The target is a bacterial Sel1 repeat family protein.

Target sequence: MRRLFAFSTVLLLAAPAWADFDDGLAAYDRGDYGTAFEEFLPLAEQGDAWPQILLGAMYYFGEGVEKDYAEAMKWYLLAAEKGNEVARVALDEIASEMTHDQIAEAQRLAAEWWEDYQSRQ

Starting binder sequence: SKKPEELREKIYDLLEELQKRFVDILAKMIRKGKGPVKEFFDQLKKMQEAEEEVEENPDLSEEELEEIIEELEEIEEYFDEMEEEVNQ

Structure prediction before any mutation:
Amino acid sequence: MRRLFAFSTVLLLAAPAWADFDDGLAAYDRGDYGTAFEEFLPLAEQGDAWPQILLGAMYYFGEGVEKDYAEAMKWYLLAAEKGNEVARVALDEIASEMTHDQIAEAQRLAAEWWEDYQSRQ
Amino acid sequence: SKKPEELREKIYDLLEELQKRFVDILAKMIRKGKGPVKEFFDQLKKMQEAEEEVEENPDLSEEELEEIIEELEEIEEYFDEMEEEVNQ
Repeated sequence: MRRLFAFSTVLLLAAPAWADFDDGLAAYDRGDYGTAFEEFLPLAEQGDAWPQILLGAMYYFGEGVEKDYAEAMKWYLLAAEKGNEVARVALDEIASEMTHDQIAEAQRLAAEWWEDYQSRQ
Repeated sequence: SKKPEELREKIYDLLEELQKRFVDILAKMIRKGKGPVKEFFDQLKKMQEAEEEVEENPDLSEEELEEIIEELEEIEEYFDEMEEEVNQ
């Protein structure tokens, strides 16, 4: 049996969680970044890679939040840990715009998030 | 006429190519701050549903498999349009 997706992508979210992600995407597209952030954050905190990537983009561009490259890289690192190829591309691009200190901060934030996440399992 | 095995193989080949294109196009959309990301993610959902249907239903008819191929070819056309837009 052949499996074409390396992971079942975060689209295996439970039906209510998928609806929240979909609502967040719609809000994002219309520029309602407050609503988008409110929809993406709880899903990202549950470890879902696609909401994490959207949060990363929001911090990268300063959409609904103050621009923060370390926070953006943190979310991209967490999504990339799940094998998400888009996150890996985003990491390569953002790293070229960051200082070594900013990268170290992002790695520390990701490690702290991961430690907290493991305590919640 | 085509055999179901050949149609299943075509579906998997289409899905594999579409997955690679999805990643490339979405990365560009996010980098450039371009939408619409919701409609684009709807395509990924359709691709996943197609894969699950083929994997979970070994007895799909030739007609049913051809319908799935048609859906995937519509996604391919959508990606053609989006790829043009993000490469501007």

All structures and binding effects described here were predicted in silico, and none was measured.

## Trial 1

Mutant F41->L was predicted to have diminished target binding. On the binder's second helix, F41 had rested against target F21, L25, W50 and L54. Leucine no longer reached L54, and binder V37 lost target L25, suggesting that this hydrophobic patch needs the larger ring. The starting design remained the incumbent.

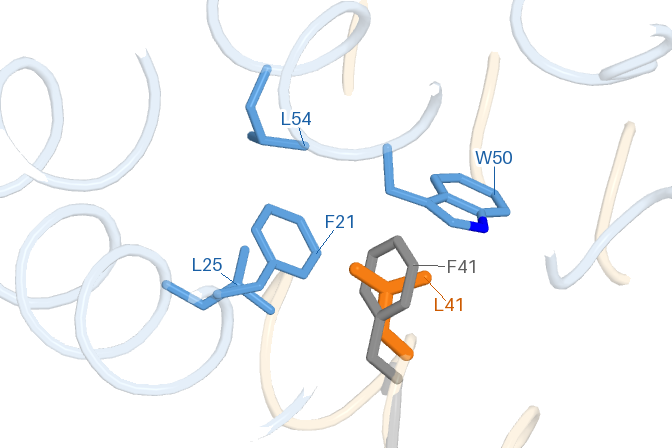
F41->L beside target F21, L25, W50 and L54, with the old side chain gray, the new one orange and target residues blue. Throughout, dashed lines are the polar contacts of just the one model drawn; the description keeps to bonds found in a majority of the models.

## Trial 2

The binder bearing L15->M was predicted to stick about as well as the incumbent. Leucine, on the first helix, had only grazed target L4, whereas methionine lay against target F5. That hydrophobic contact brought no clear benefit, and the swap was dropped.

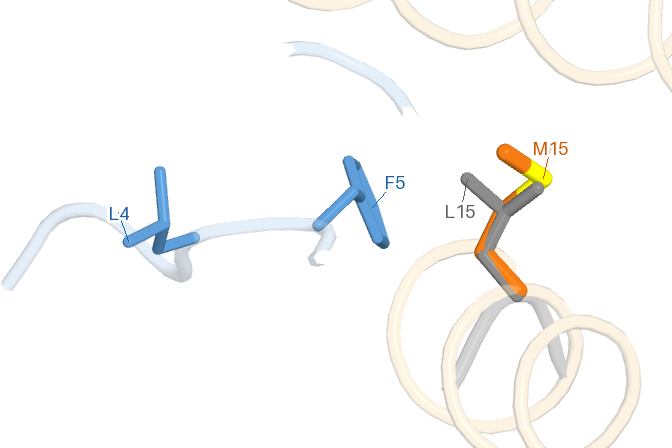
L15->M near target L4 and F5.

## Trial 3

Versus the incumbent, the E51->Y variant was predicted to be an equally good binder. This second-helix position traded target F5 for L13. Binder F41 and L44 picked up target W18, and binder Q48 hydrogen-bonded to the backbone of target L12. The added contacts did not translate into an advantage, so the incumbent stayed.

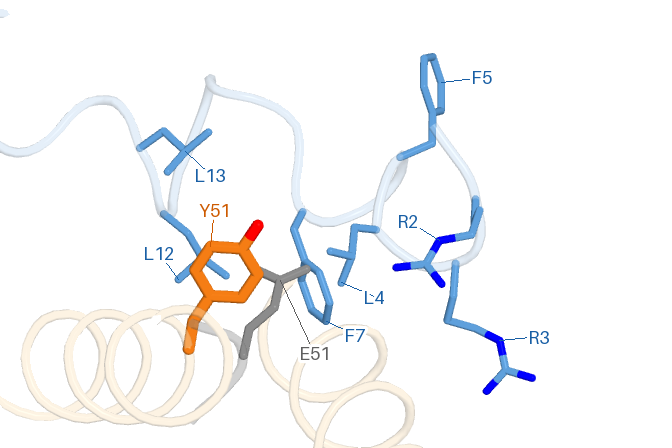
E51->Y with target R2 through F5, F7, L12 and L13.

## Trial 4

Mutant Q19->G + K34->L showed enhanced binding in the model and became the incumbent. In the binder's loop, lysine had made no lasting contact, but leucine settled against target Y28 and A57, plausibly adding a hydrophobic anchor. Glycine, on the first helix, gave up glutamine's contact with target F5 and only brushed T9, V10 and L13. The pose also shifted and binder F41 gained target W18, so neither swap could be credited alone.

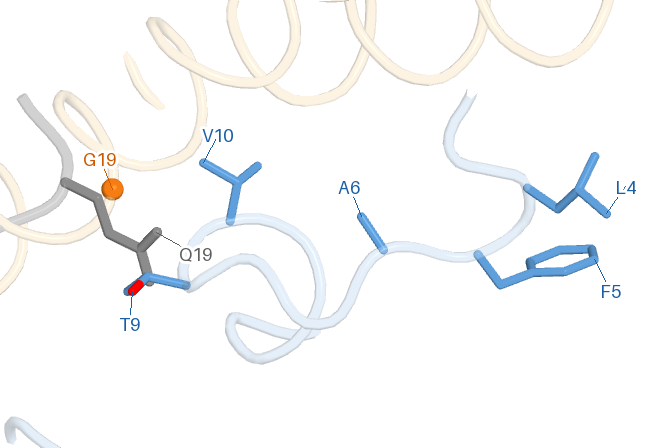
Q19->G near target L4, F5, A6, T9 and V10.

## Trial 5

The binder bearing V23->E was predicted to stick better than the incumbent and replaced it. Valine, on the first helix, had touched target L13, E85 and V86, and glutamate kept only V86. Binder L34 gained target L54 and binder K38 leaned on target D22, while binder F41 lost target W18. Glutamate formed no salt bridge, so the benefit may have come indirectly from these adjustments.

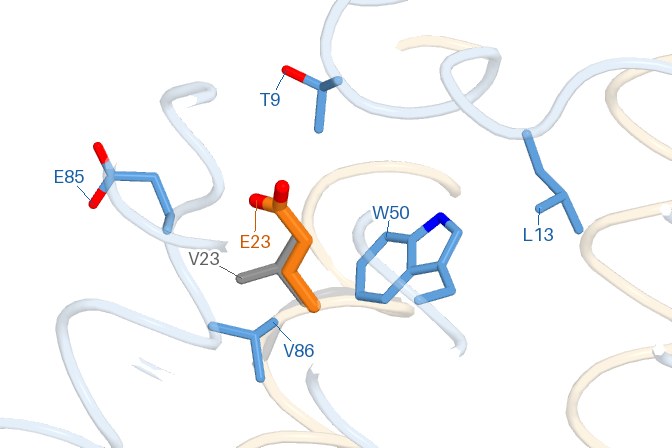
V23->E with target T9, L13, W50, E85 and V86.

## Trial 6

Versus the incumbent, the G19->Y + L34->I + P36->R variant was predicted to be the weaker binder and was set aside. Isoleucine lost leucine's hold on target Y28, L54 and A57, perhaps because its branch near the backbone fitted poorly. Tyrosine only skimmed target F7 and S8, and arginine, like proline, hardly met target D29. A new salt bridge from binder E16 to target R3 evidently did not compensate.

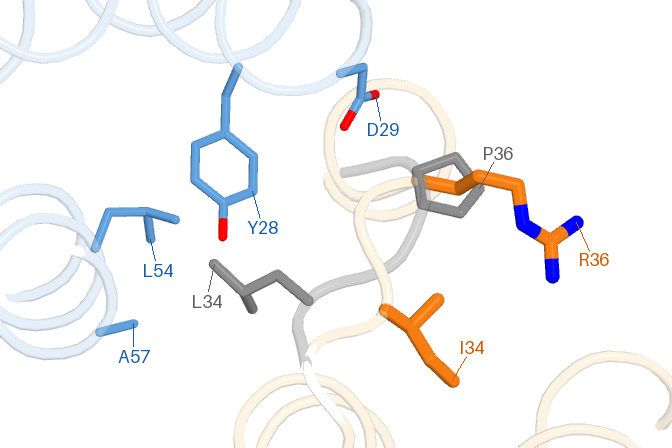
L34->I and P36->R near target Y28, D29, L54 and A57.

## Trial 7

Mutant L34->I + L44->Q had diminished predicted binding and was not kept. Isoleucine again found no stable partner. On the second helix, L44 had sat against target W18 and W50, whereas polar glutamine merely grazed target F7 and T9. Either loss of hydrophobic contact could have explained the decline.

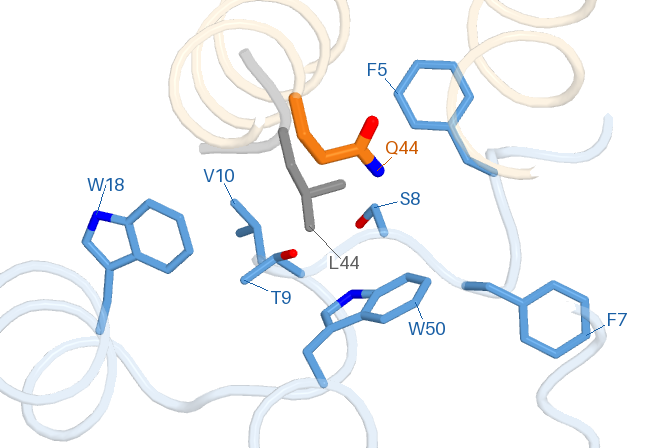
L44->Q with target F5, F7 through V10, W18 and W50.

## Trial 8

The binder bearing I30->W + F41->M + K45->Y was predicted to stick far worse than the incumbent, which stayed. On the first helix, tryptophan exchanged target I53 for Y60, Y76, A90 and E93, with a hydrogen bond to Y76. However, binder L34 lost target L54 and A57, and binder E23 lost target V86, possibly displaced by the added bulk. Methionine at 41 missed target L54, as leucine had. Tyrosine at 45 kept target W18 but gave up lysine's salt bridge to D22.

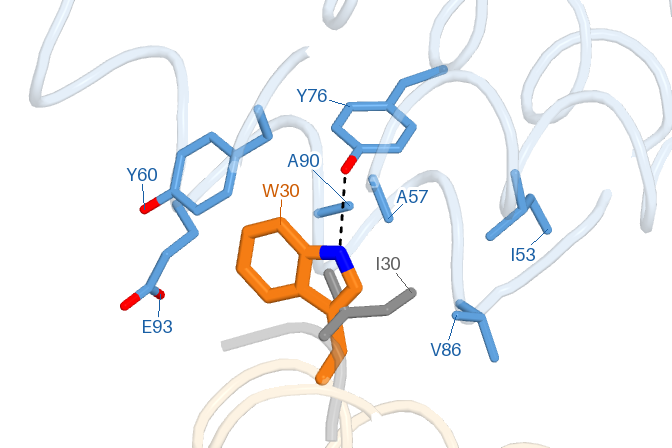
I30->W with target I53, A57, Y60, Y76, V86, A90 and E93.

## Trial 9

Versus the incumbent, the I30->Y + F41->E + E51->A variant was predicted to be a far weaker binder and was discarded. It could not be placed reliably on the target, so its contacts offered no explanation. Putting a charge into the hydrophobic site of binder F41 was a plausible cause, as was another large ring at 30. Binder E51 had been only lightly engaged.

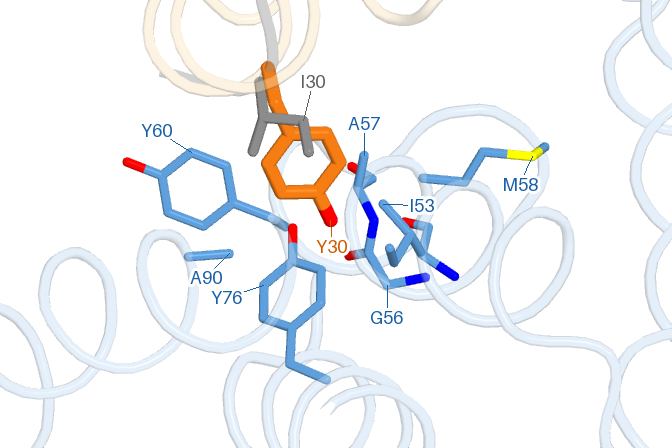
I30->Y laid onto the incumbent's pose, near target I53, G56, A57, M58, Y60, Y76 and A90.

## Trial 10

Mutant Y12->F + G19->P + F41->G showed greatly diminished binding in the model and was dropped. Glycine vacated the patch of target F21, L25, W50 and L54, and binder L34 also lost target L54. Phenylalanine at 12 met target R2, which gained a salt bridge from binder E9, and proline met target V10. Losing the ring at 41 seemed the likeliest cause, although proline and glycine can also destabilize helices.

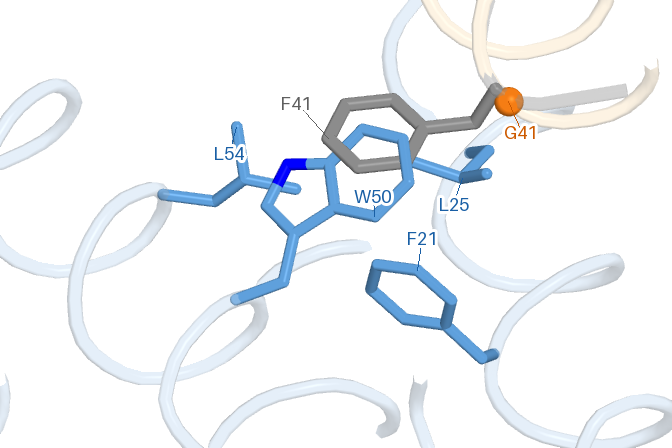
F41->G beside target F21, L25, W50 and L54.

## Trial 11

The binder bearing L26->M + I30->V + G33->K was predicted to stick about as well as the incumbent and was not adopted. On the first helix, methionine kept leucine's partners, target W50 and V86, while valine traded target I53 for V86. Lysine in the loop added a salt bridge to target E63. The conservative hydrophobic swaps appeared tolerable, and the new charge pair brought no net gain in their company.

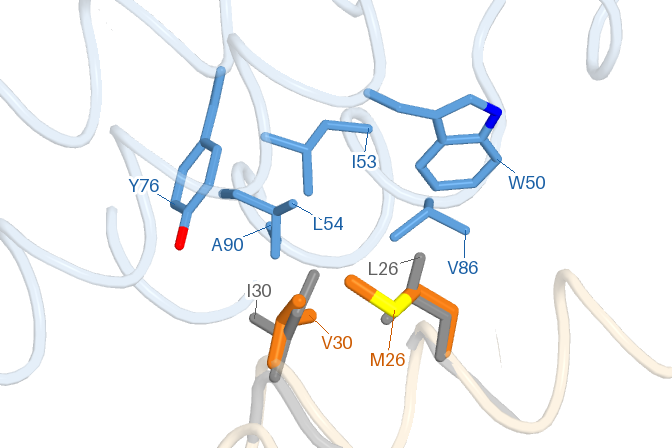
I30->V and L26->M with target W50, I53, L54, Y76, V86 and A90.

## Trial 12

Versus the incumbent, the Y12->W + L26->M + V37->K variant was predicted to be a far weaker binder and was rejected. On the second helix, V37 had nestled against target L25 and Y28, with a backbone hydrogen bond to D29. Lysine only brushed D29, while binder L34 lost target Y28 and L54 and binder I30 moved from target I53 to A90. Methionine retained leucine's contacts and tryptophan reached target R2 and R3, so suspicion fell mainly on the charge at 37.

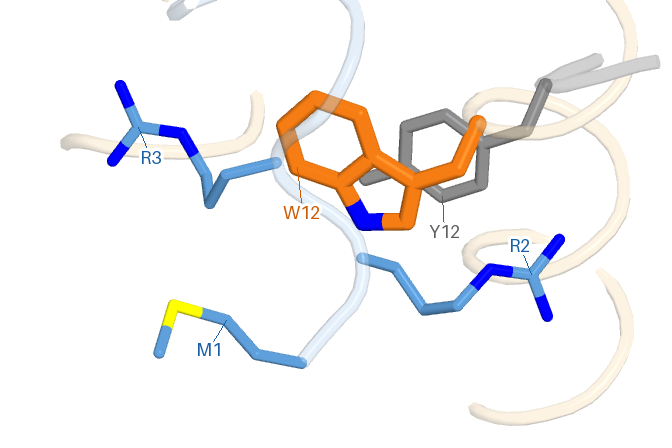
Y12->W near target M1, R2 and R3.

## Trial 13

Mutant Y12->W + Q48->V had preserved binding in the prediction, leaving the incumbent in place. Tryptophan lay against target R2, where tyrosine had only grazed M1. On the second helix, valine gave up glutamine's firm contact with target L11 and its hydrogen bond to W18. Either both positions mattered little or their effects cancelled. The tolerance of W12 here further implicated V37->K in trial 12.

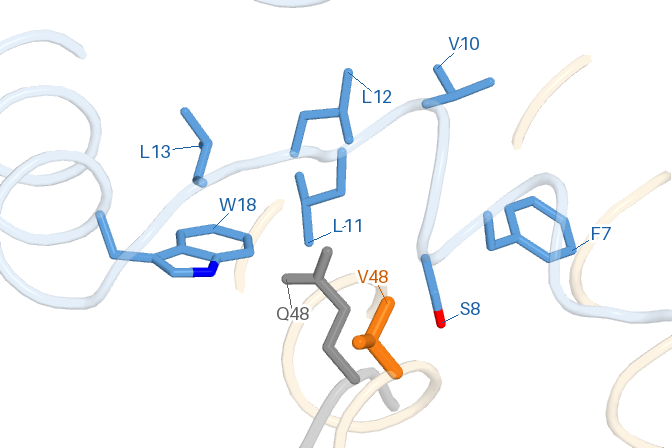
Q48->V with target F7, S8, V10 through L13 and W18.

## Trial 14

The binder bearing L34->R + K38->R + M47->Y was predicted to stick far worse than the incumbent and was not carried forward. Arginine at 34 abandoned target Y28, L54 and A57, a largely nonpolar surface ill suited to a charge. Arginine at 38 kept most of lysine's interactions, including the salt bridge to target D22, and tyrosine scarcely reached target L4. Binder F22, E23 and L44 lost target W50, V86 and W18 respectively, suggesting wider loosening once the loop's anchor was gone.

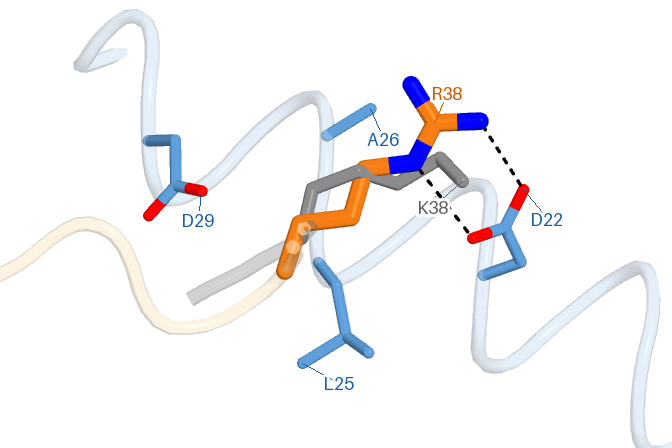
K38->R beside target D22, L25, A26 and D29.

## Trial 15

Versus the incumbent, the E23->M + P36->Y + K38->F variant was predicted to be the weaker binder and was set aside. Methionine added target V10 to V86, and tyrosine made a backbone hydrogen bond to target D29. Phenylalanine kept lysine's other contacts but could not form the salt bridge to target D22. That loss may have contributed, as may reversing the earlier gain from glutamate at 23.

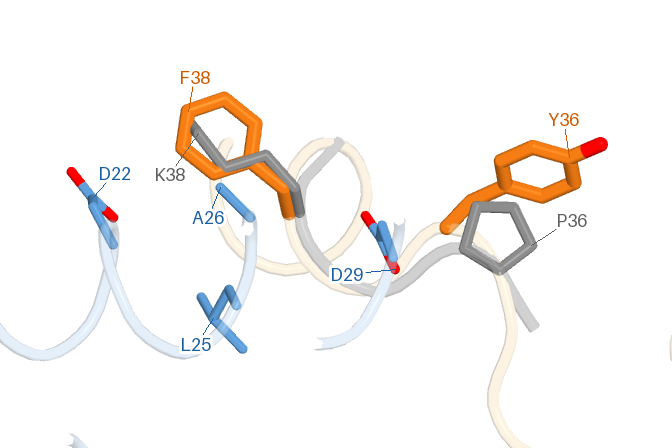
K38->F and P36->Y near target D22, L25, A26 and D29.

## Trial 16

Mutant G19->F + I30->V + K45->M showed enhanced predicted binding and became the incumbent. Glycine had offered no stable contact, whereas phenylalanine gathered target F5, F7, V10 and W50 around it. Valine moved from target I53 to A57, and methionine kept target W18 without lysine's salt bridge to D22. The hydrophobic cluster at 19 was the most apparent gain, but no variant isolated it, and the similar tyrosine had hardly engaged the target in trial 6.

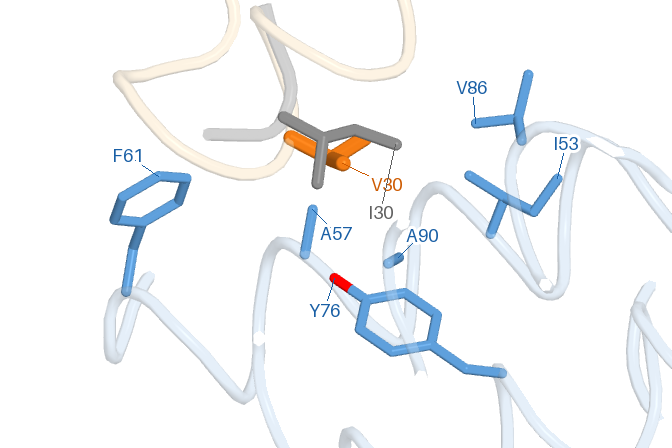
I30->V with target I53, A57, F61, Y76, V86 and A90.

## What the predictions favored

The design from trial 16 was the best overall, with a confidently modelled interface and far better predicted binding than the start. It carried Q19->F (by way of glycine) + V23->E + I30->V + K34->L + K45->M.

Final binder sequence: SKKPEELREKIYDLLEELFKRFEDILAKMVRKGLGPVKEFFDQLMKMQEAEEEVEENPDLSEEELEEIIEELEEIEEYFDEMEEEVNQ

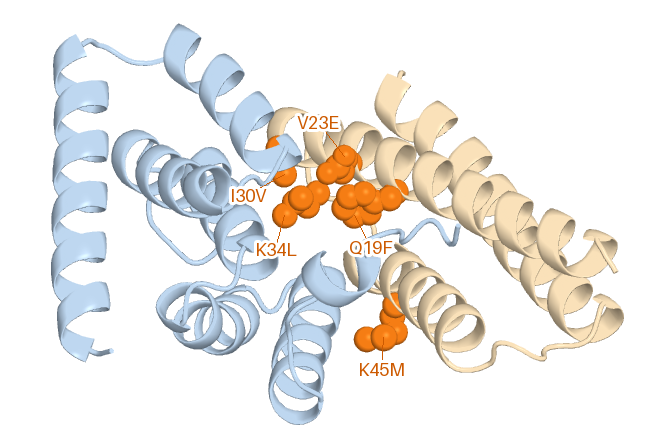
The final complex, with the target pale blue, the binder pale orange and side chains that differ from the start as orange spheres.

The predictions favored a hydrophobic face around target W50. Phenylalanine at binder position 41 covered target F21, L25, W50 and L54, and every variant replacing it fared worse. Binder F22, L26 and L44 also met W50, as did F19 in the final design. Leucine at 34 and valine at 37 held the surface around target Y28.

Among charged binder residues, the predictions favored glutamate over valine at 23. They also appeared to prefer a positive side chain at 38, facing target D22, while the salt bridge from 45 seemed dispensable. Position 30 accommodated isoleucine or valine, and swaps at 12, 15, 48 and 51 could be made with little effect.

The swaps to avoid, mostly inferred from combined changes, were smaller or charged residues at 41, isoleucine or a charge at 34, lysine at 37, glutamine at 44 and large aromatic rings at 30. Extra contacts elsewhere did not make up for losing the hydrophobic anchors at 34 and 41.